Reshaping a nanobody loop against a NinB family protein

A loop phenylalanine sits at the heart of this site on a NinB family protein from Oceanospirillales, joining a nearby tyrosine and several helix residues in a largely hydrophobic patch. All structures and binding effects described here come from computational prediction, not laboratory measurement.

Target sequence: MTKEVVIRVDSIKGAQFALSRASAAISKGIEAGPIEVVLRRPGKSRLQEEKYHAMIGDIHRQCFRGYSVEGVKAVLVNQFAHEMEEQGTPLSKPGERVWDWVLQSPVYVRPSTTKFRKAEAAAFMEFLYATGAELEVAWSEPALKAYSEFKEAA

Starting nanobody: QVQLQESGGGSVQPGGSLTLSCAASGYTDSIIYMGWFRQAPGKENEGVAAINVRDGSTTYADSVKGRFTISRDNAKDTVYLRMNSLKPEDTAIYYCASATRTFGGLPVWKYWGQGTQVTVSS

Backbone model:
């Protein structure tokens, strides 16, 4: 069973210890096959993904319960990307259209929420809140908490 | 604003037929789509059939194509689901739903009936 190893580095003073742990993890991980080493900022996007899911869940259950949650997320992301383009602020990593040679038609590959920049993630949270208000969604306690925590962090 | 009342559920043997009906009342002039959904025990709610009340076009889940037909009474705000060649897998609570708007091209199913039980067993 393969697990993701995450090593947090908070300061230059702690970096030596973190590098030692990373070296050990790399050495062990290679025994099971190729690995990736990723340098990224601490988990803001992961926390925002959890907040998205609370709000998307409410919208799904109240407005689109005949569809999969994944399908509803795709529709919401596509609509968000479209509105950002109409406002003159397109996403930094937009979706793309690729040609399906079998069907002789374009296929749209939607933007990934995990690739949103900080400002784009904030705009998406506001988009979800506004969309729910427009569709008369009654927000659950988890969705209200997620939105309020987002507003306080902003 | 829109109220929906299903009827026509019941028990039937495999291979049998049933017709469900759904009468809409209230602010029905705003309805764009009416449709049928079902939920079997332990399963997710799934779409079965839908009709666009403005142009009459229909859509069906792959599992029911050729066996089920959705239709609408032009003079009334009533839709029907004619279910033929019923299988035990069709056993579920069937819900009527209506949409008065779309979002991202999808009907927004905000109005639901209370459901009617369909049971297919020998």

Numbering is sequential along each chain and follows no antibody scheme. The nanobody meets the target's Phe64 and its surroundings mainly through CDR3, the third complementarity-determining loop, while framework residues Phe37 and Trp112 rest on target Gly66 and Arg65. Every substitution is in the nanobody's CDR3, and each variant is compared with its parent sequence, the best design so far.

The first variant combines L106F and P107S. Leu106 lies against target Phe64, Tyr67 and Val75, while Pro107 only grazes Cys63, Phe64 and Tyr67. Predicted binding is essentially unchanged, so the parent sequence stays. Ser107 gains a hydrogen bond to target Tyr67, but Phe106 loses Phe64, and nanobody Val108 and Lys110 give up some packing. The gain and losses may cancel.

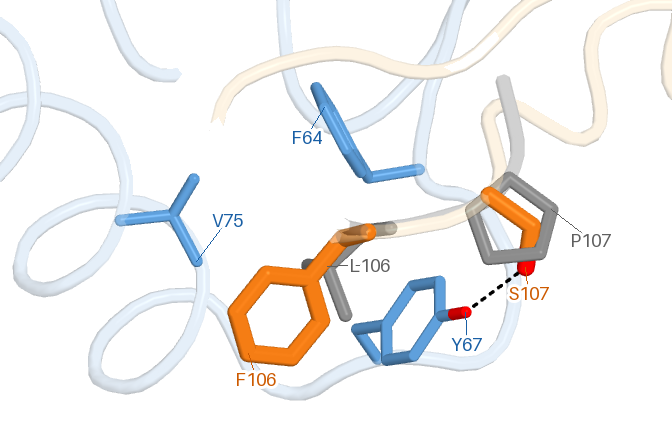
L106F and P107S, with old side chains in gray, new ones in orange, and target Phe64, Tyr67 and Val75 in blue. Dashes in these pictures mark polar contacts in a single prediction; the text goes by what most predictions agree on, which may be fewer bonds.

Next come R101S and V108F. Arg101 forms a salt bridge with target Glu134, hydrogen bonds to its backbone and touches Leu135, while Val108 nestles against target Cys63, Phe64 and Leu135. This variant is a far poorer predicted binder and cannot be placed reliably on the target. Removing the charge pair or crowding the valine's niche could be responsible.

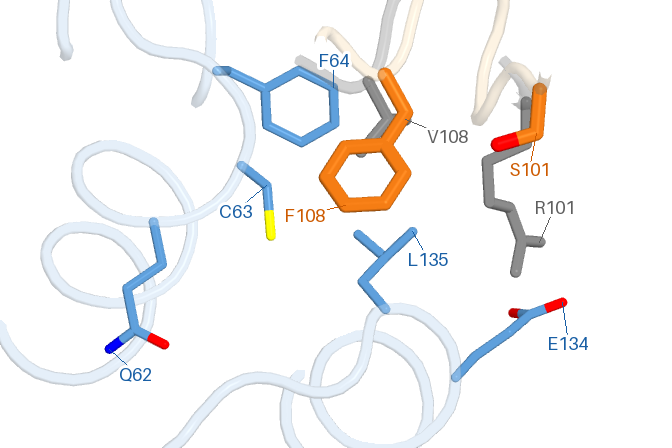
R101S and V108F beside target Cys63, Phe64, Glu134 and Leu135.

F103L and G104E alter adjacent positions. Phe103 contacts target Phe64, Leu76, Gln79 and Thr131, and Gly104 skims Val75 and Gln79. Predicted binding is sharply reduced, with no dependable binding geometry. Leucine may fill the hydrophobic patch less fully, and glutamate may be awkward so near the target's helix.

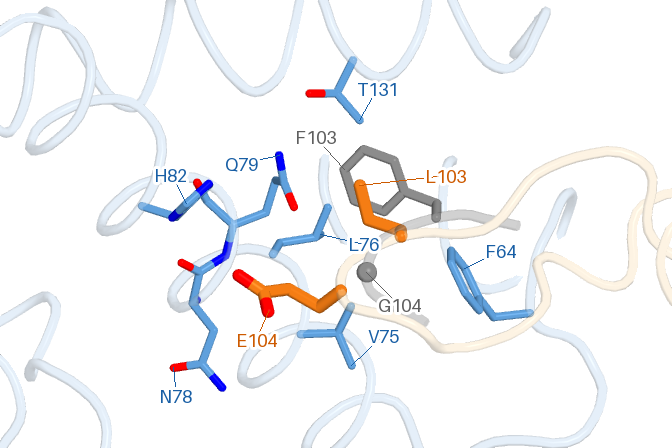
F103L and G104E with target Phe64, Val75, Leu76, Gln79 and Thr131.

G104T and P107H replace two lightly engaged residues, the glycine near target Val75 and Gln79 and the proline near Cys63, Phe64 and Tyr67. The variant underperforms in silico, and its placement is uncertain. Glycine and proline both influence backbone shape, so the loop may be disturbed, though no contacts establish this.

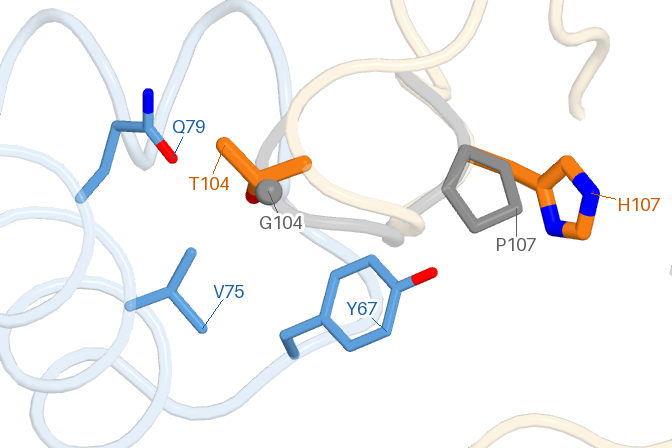
G104T and P107H near target Tyr67, Val75 and Gln79.

F103L is now paired with K110Q. Phe103 occupies the patch around target Phe64 and Leu76, while Lys110 touches target Cys63 and hydrogen bonds to the backbone of Leu135 and Glu136. The result is a much poorer predicted binder with no trustworthy pose. Both Leu103 variants fare badly, hinting that a large ring matters, but neither isolates that substitution.

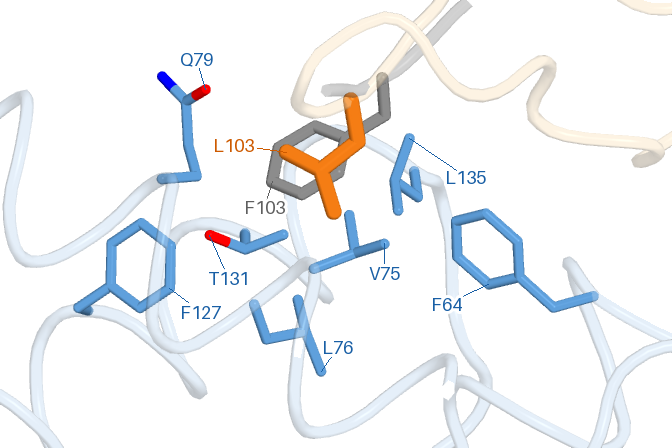
F103L among target Phe64, Leu76, Phe127 and Thr131.

F103W and G104S revisit the phenylalanine on target Phe64, Leu76, Gln79 and Thr131 and the glycine beside Val75 and Gln79. Predicted binding is improved, and this variant becomes the parent sequence. Trp103 keeps the old contacts and adds target Val75, Phe127 and Leu135, while Ser104 hydrogen bonds to Gln79. Broader hydrophobic coverage and the new bond probably outweigh nanobody Leu106 slipping off target Tyr67, although their shares cannot be separated.

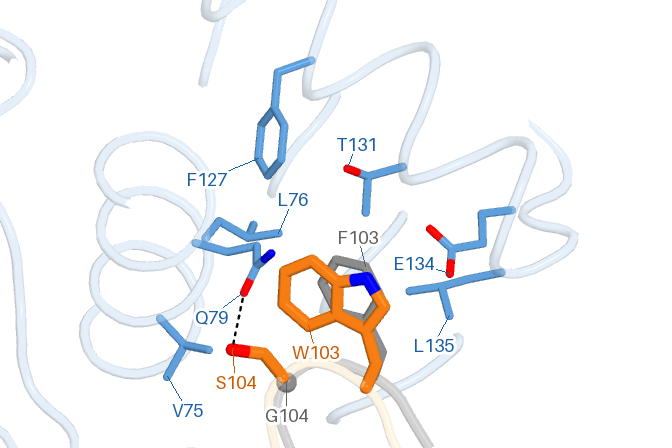
F103W and G104S with target Val75, Gln79, Phe127 and Leu135.

L106M and P107F change the leucine now resting on target Phe64 and Val75 and the proline brushing Phe64 and Tyr67. This variant underperforms badly in silico and yields no reliable complex. Trading a rigid proline for a bulky ring may unsettle this version of the loop, but the cause is unresolved.

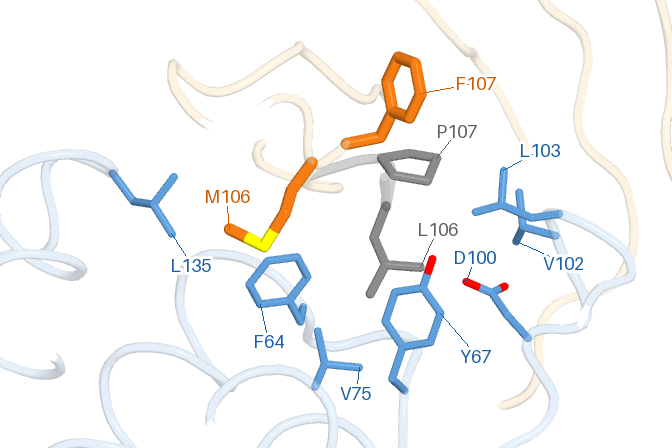
L106M and P107F laid onto the earlier design's pose, with target Phe64, Tyr67 and Val75.

Another variant joins L106M to W109R. Leu106 touches target Phe64 and Val75. Trp109 leans on and hydrogen bonds to target Tyr67, and its backbone pairs with that of Cys63. The variant is a better predicted binder, and both substitutions are carried forward. Met106 reaches Tyr67 as well as Phe64 and Val75, while Arg109 keeps only the backbone bond. Flexible methionine may cover the tyrosine well enough to make the tryptophan dispensable.

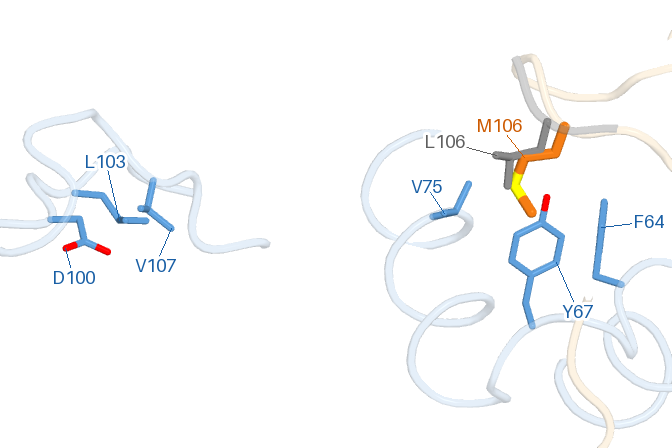
L106M against target Phe64, Tyr67 and Val75.

T100D and P107F follow. Thr100 has no persistent target contact, and Pro107 sits at the fringe of target Cys63, Phe64 and Tyr67. Predicted binding is greatly reduced. Asp100 finds no partner, the Phe107 backbone hydrogen bonds to target Tyr67, and nanobody Phe37, Glu44 and Met106 gain packing. However, Lys110 loses its bonds to the backbone of target Leu135 and Glu136. That uncompensated loss, or an effect of the new charge on the loop, may outweigh the gains.

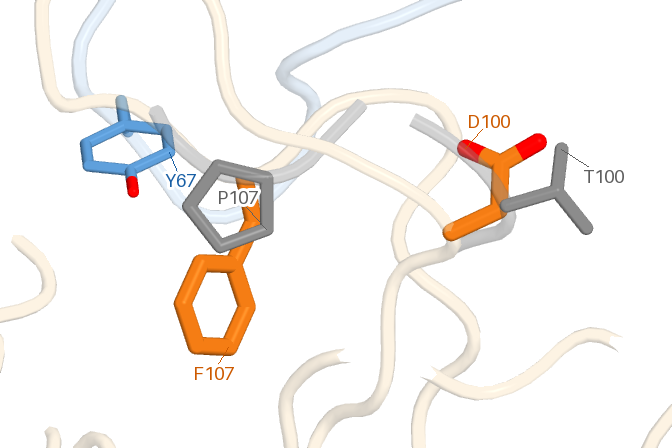
T100D and P107F with target Tyr67.

R101S and R109F replace two arginines, the first salt bridged to target Glu134 and the second paired backbone to backbone with Cys63. The variant is a poorer predicted binder. Ser101 makes no lasting contact, Phe109 only brushes target Gln62 and Cys63, and Trp103 leaves target Phe127. Nanobody Glu44 also approaches the like charge of target Glu70. Losing both polar anchors is a plausible cause.

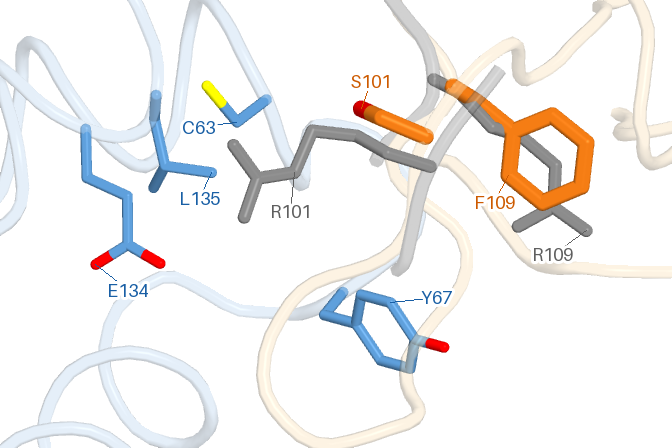
R101S and R109F near target Cys63, Tyr67, Glu134 and Leu135.

V108L and K110E alter the valine against target Cys63, Phe64 and Leu135 and the lysine bonded to the backbone of Leu135 and Glu136. In silico, the variant underperforms by a wide margin, without a settled pose. Leucine may be too long for the niche, and glutamate cannot donate hydrogen bonds to backbone carbonyls as lysine does.

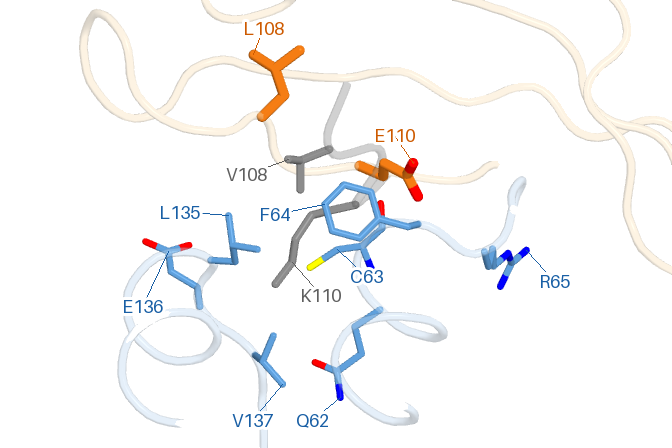
V108L and K110E laid onto the earlier design's pose, with target Cys63, Phe64, Leu135 and Glu136.

M106I and V108I put isoleucine at two hydrophobic positions. Met106 spans target Phe64, Tyr67 and Val75, and Val108 meets Cys63, Phe64 and Leu135. Predicted binding is strongly reduced, and the docking is uncertain. Since both positions stay hydrophobic, shape is the likelier problem: isoleucine branches close to the backbone, unlike methionine, and is larger than valine.

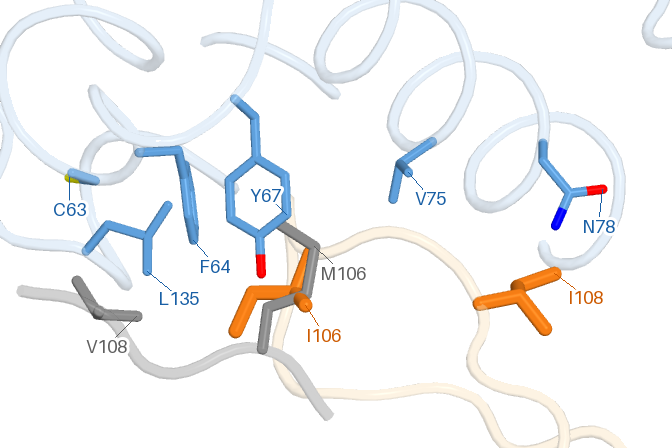
M106I and V108I with target Phe64, Tyr67, Val75 and Leu135.

R101Y accompanies V108I in the next variant, changing the arginine paired with target Glu134 and the valine beside Cys63, Phe64 and Leu135. It is a far poorer predicted binder, with no credible placement. Tyrosine cannot form the salt bridge, and isoleucine may again crowd the niche.

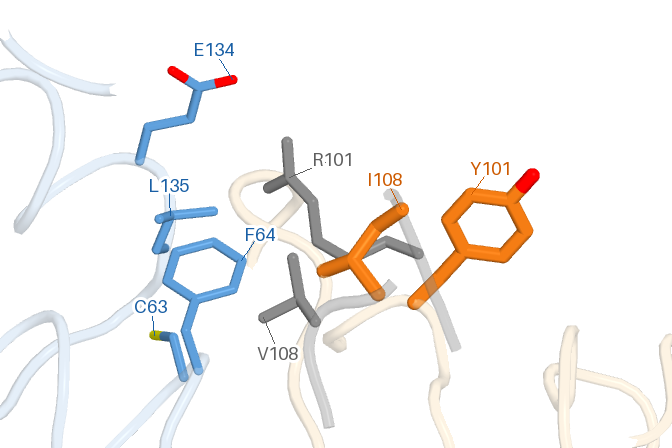
R101Y and V108I laid onto the earlier design's pose, with target Phe64, Glu134 and Leu135.

R109H and K110R change residues that hold the target's backbone, Arg109 at Cys63 and Lys110 at Leu135 and Glu136. Predicted binding is about the same, and the parent sequence is retained. Those bonds survive, Arg110 adds contacts with target Gln62 and Cys63, and nanobody Asn45 and Trp112 settle onto target Gly66. Satisfying the existing backbone groups may matter more than adding contacts.

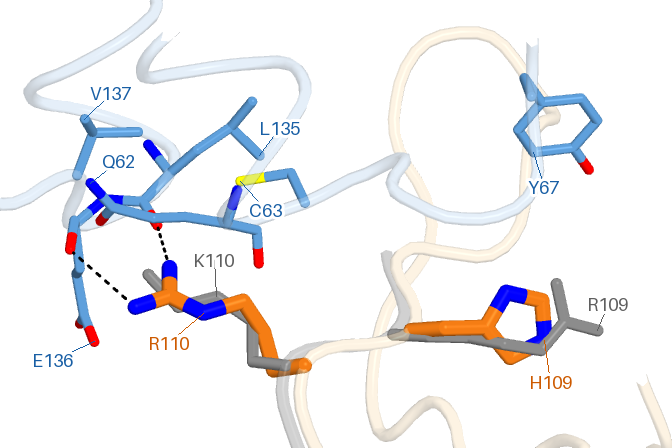
R109H and K110R beside target Gln62, Cys63, Leu135 and Glu136.

P107F and K110P replace the proline skirting target Cys63, Phe64 and Tyr67 and the lysine bonded to Leu135 and Glu136. The variant outperforms the parent sequence in silico and takes its place. The Phe107 backbone hydrogen bonds to target Tyr67, while framework Phe37 shifts from target Gly66 to Tyr67 and framework Glu44 bonds to target Ser68. Pro110 makes little contact, Arg101 keeps its salt bridge but loses its bond to the target backbone, and Val108 leaves target Cys63.

In this design, nanobody Arg109 bonds to the backbone of target Gln62, Leu135 and Glu136, taking over the lysine's role. That handover, perhaps helped by proline shaping the loop, could explain why P107F is accommodated here after appearing in two much poorer variants.

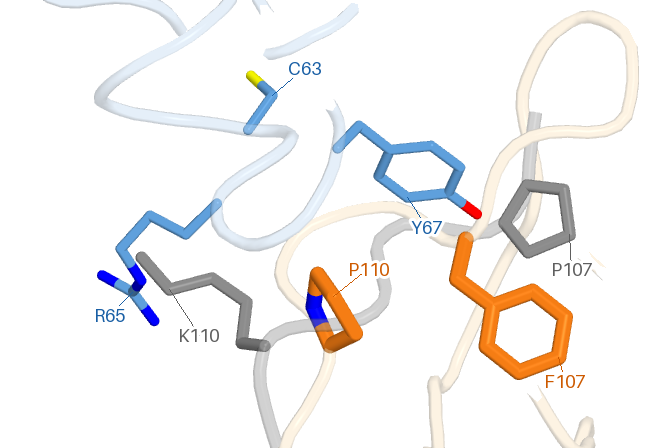
P107F and K110P with target Cys63, Arg65 and Tyr67, the old binder laid onto the new pose.

R101H and F107L alter the arginine salt bridged to target Glu134 and the phenylalanine whose backbone bonds to Tyr67. Predicted binding is reduced. Leu107 preserves the backbone bond, whereas His101 has no stable partner. This points toward the missing salt bridge, although the lost ring could also contribute.

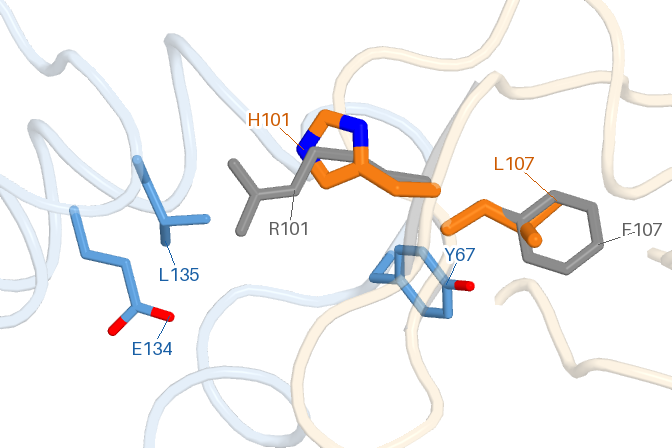
R101H and F107L near target Tyr67, Glu134 and Leu135.

F107E and V108I change the phenylalanine bonded to target Tyr67 and the valine resting on Phe64 and Leu135. The variant heavily underperforms in silico and has no well-defined pose. Every Ile108 variant fares this way, consistent with tight space, though a charge beside the hydrophobic patch may also hurt.

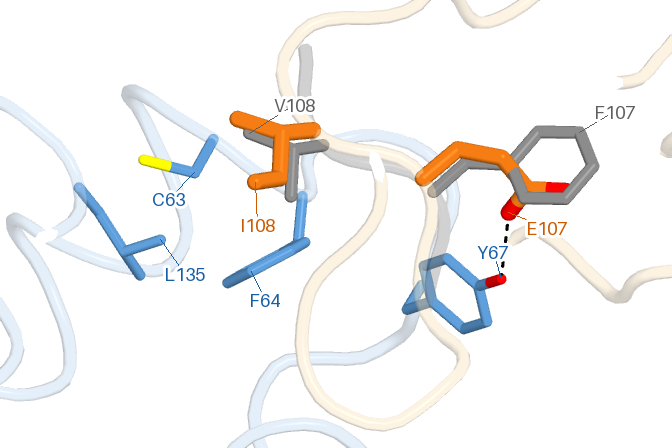
F107E and V108I with target Cys63, Phe64, Tyr67 and Leu135.

R101N and V108T replace the partner of target Glu134 and the valine on target Phe64 and Leu135. This is a much poorer predicted binder, and its contacts cannot be read reliably. Asparagine is short and neutral, and threonine brings a hydroxyl to a nonpolar contact, so either could be at fault.

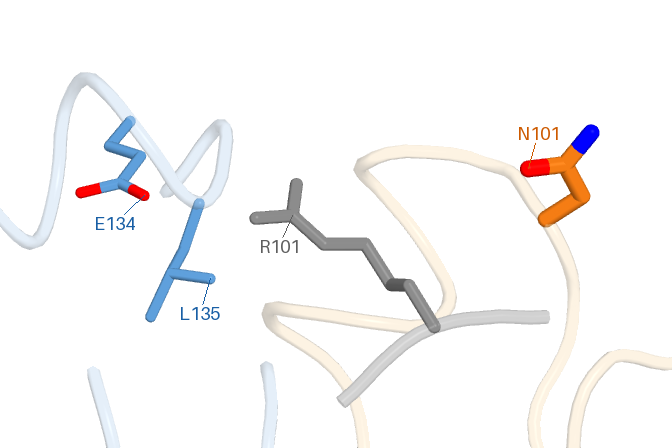
R101N laid onto the earlier design's pose, with target Glu134 and Leu135.

The best design overall carries F103W, G104S, L106M, P107F, W109R and K110P. It is a far better predicted binder than the starting nanobody, and its interface is modelled with confidence.

Final nanobody: QVQLQESGGGSVQPGGSLTLSCAASGYTDSIIYMGWFRQAPGKENEGVAAINVRDGSTTYADSVKGRFTISRDNAKDTVYLRMNSLKPEDTAIYYCASATRTWSGMFVRPYWGQGTQVTVSS

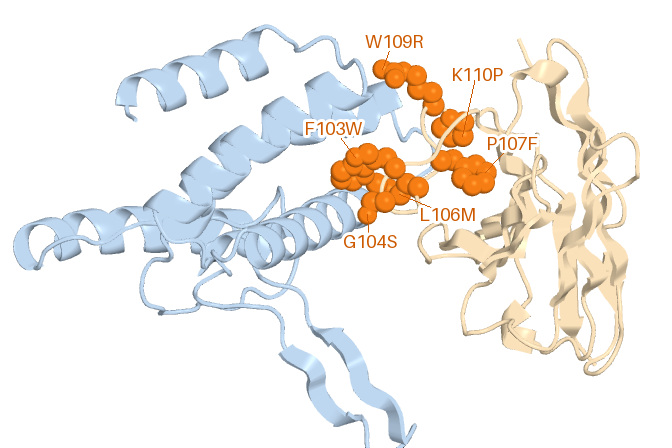
The whole final complex, with the target in pale blue, the nanobody in pale orange and side chains that differ from the start as orange spheres.

Against this target, the predictions favor a closely fitted hydrophobic core around its Phe64. On the nanobody, that means a large aromatic at 103 reaching target Phe127 and Leu135, a flexible nonpolar chain at 106 covering target Tyr67 and Val75, and a compact valine at 108.

Around the core, they favor polar anchors: Arg101 paired with target Glu134, a small serine at 104 bonded to target Gln79, and backbone bonds from 107 and 109 to target Tyr67 and Cys63. A long basic side chain at 109 or 110 suits the backbone of target Leu135 and Glu136. Phe107 is favored only alongside Pro110, with the framework supporting the target loop from Arg65 to Ser68.

The predictions disfavor replacing Arg101, shrinking 103, making 108 larger or polar, and adding acidic residues at 100, 104, 107 or 110. Because the substitutions come in pairs, each of these preferences remains an inference.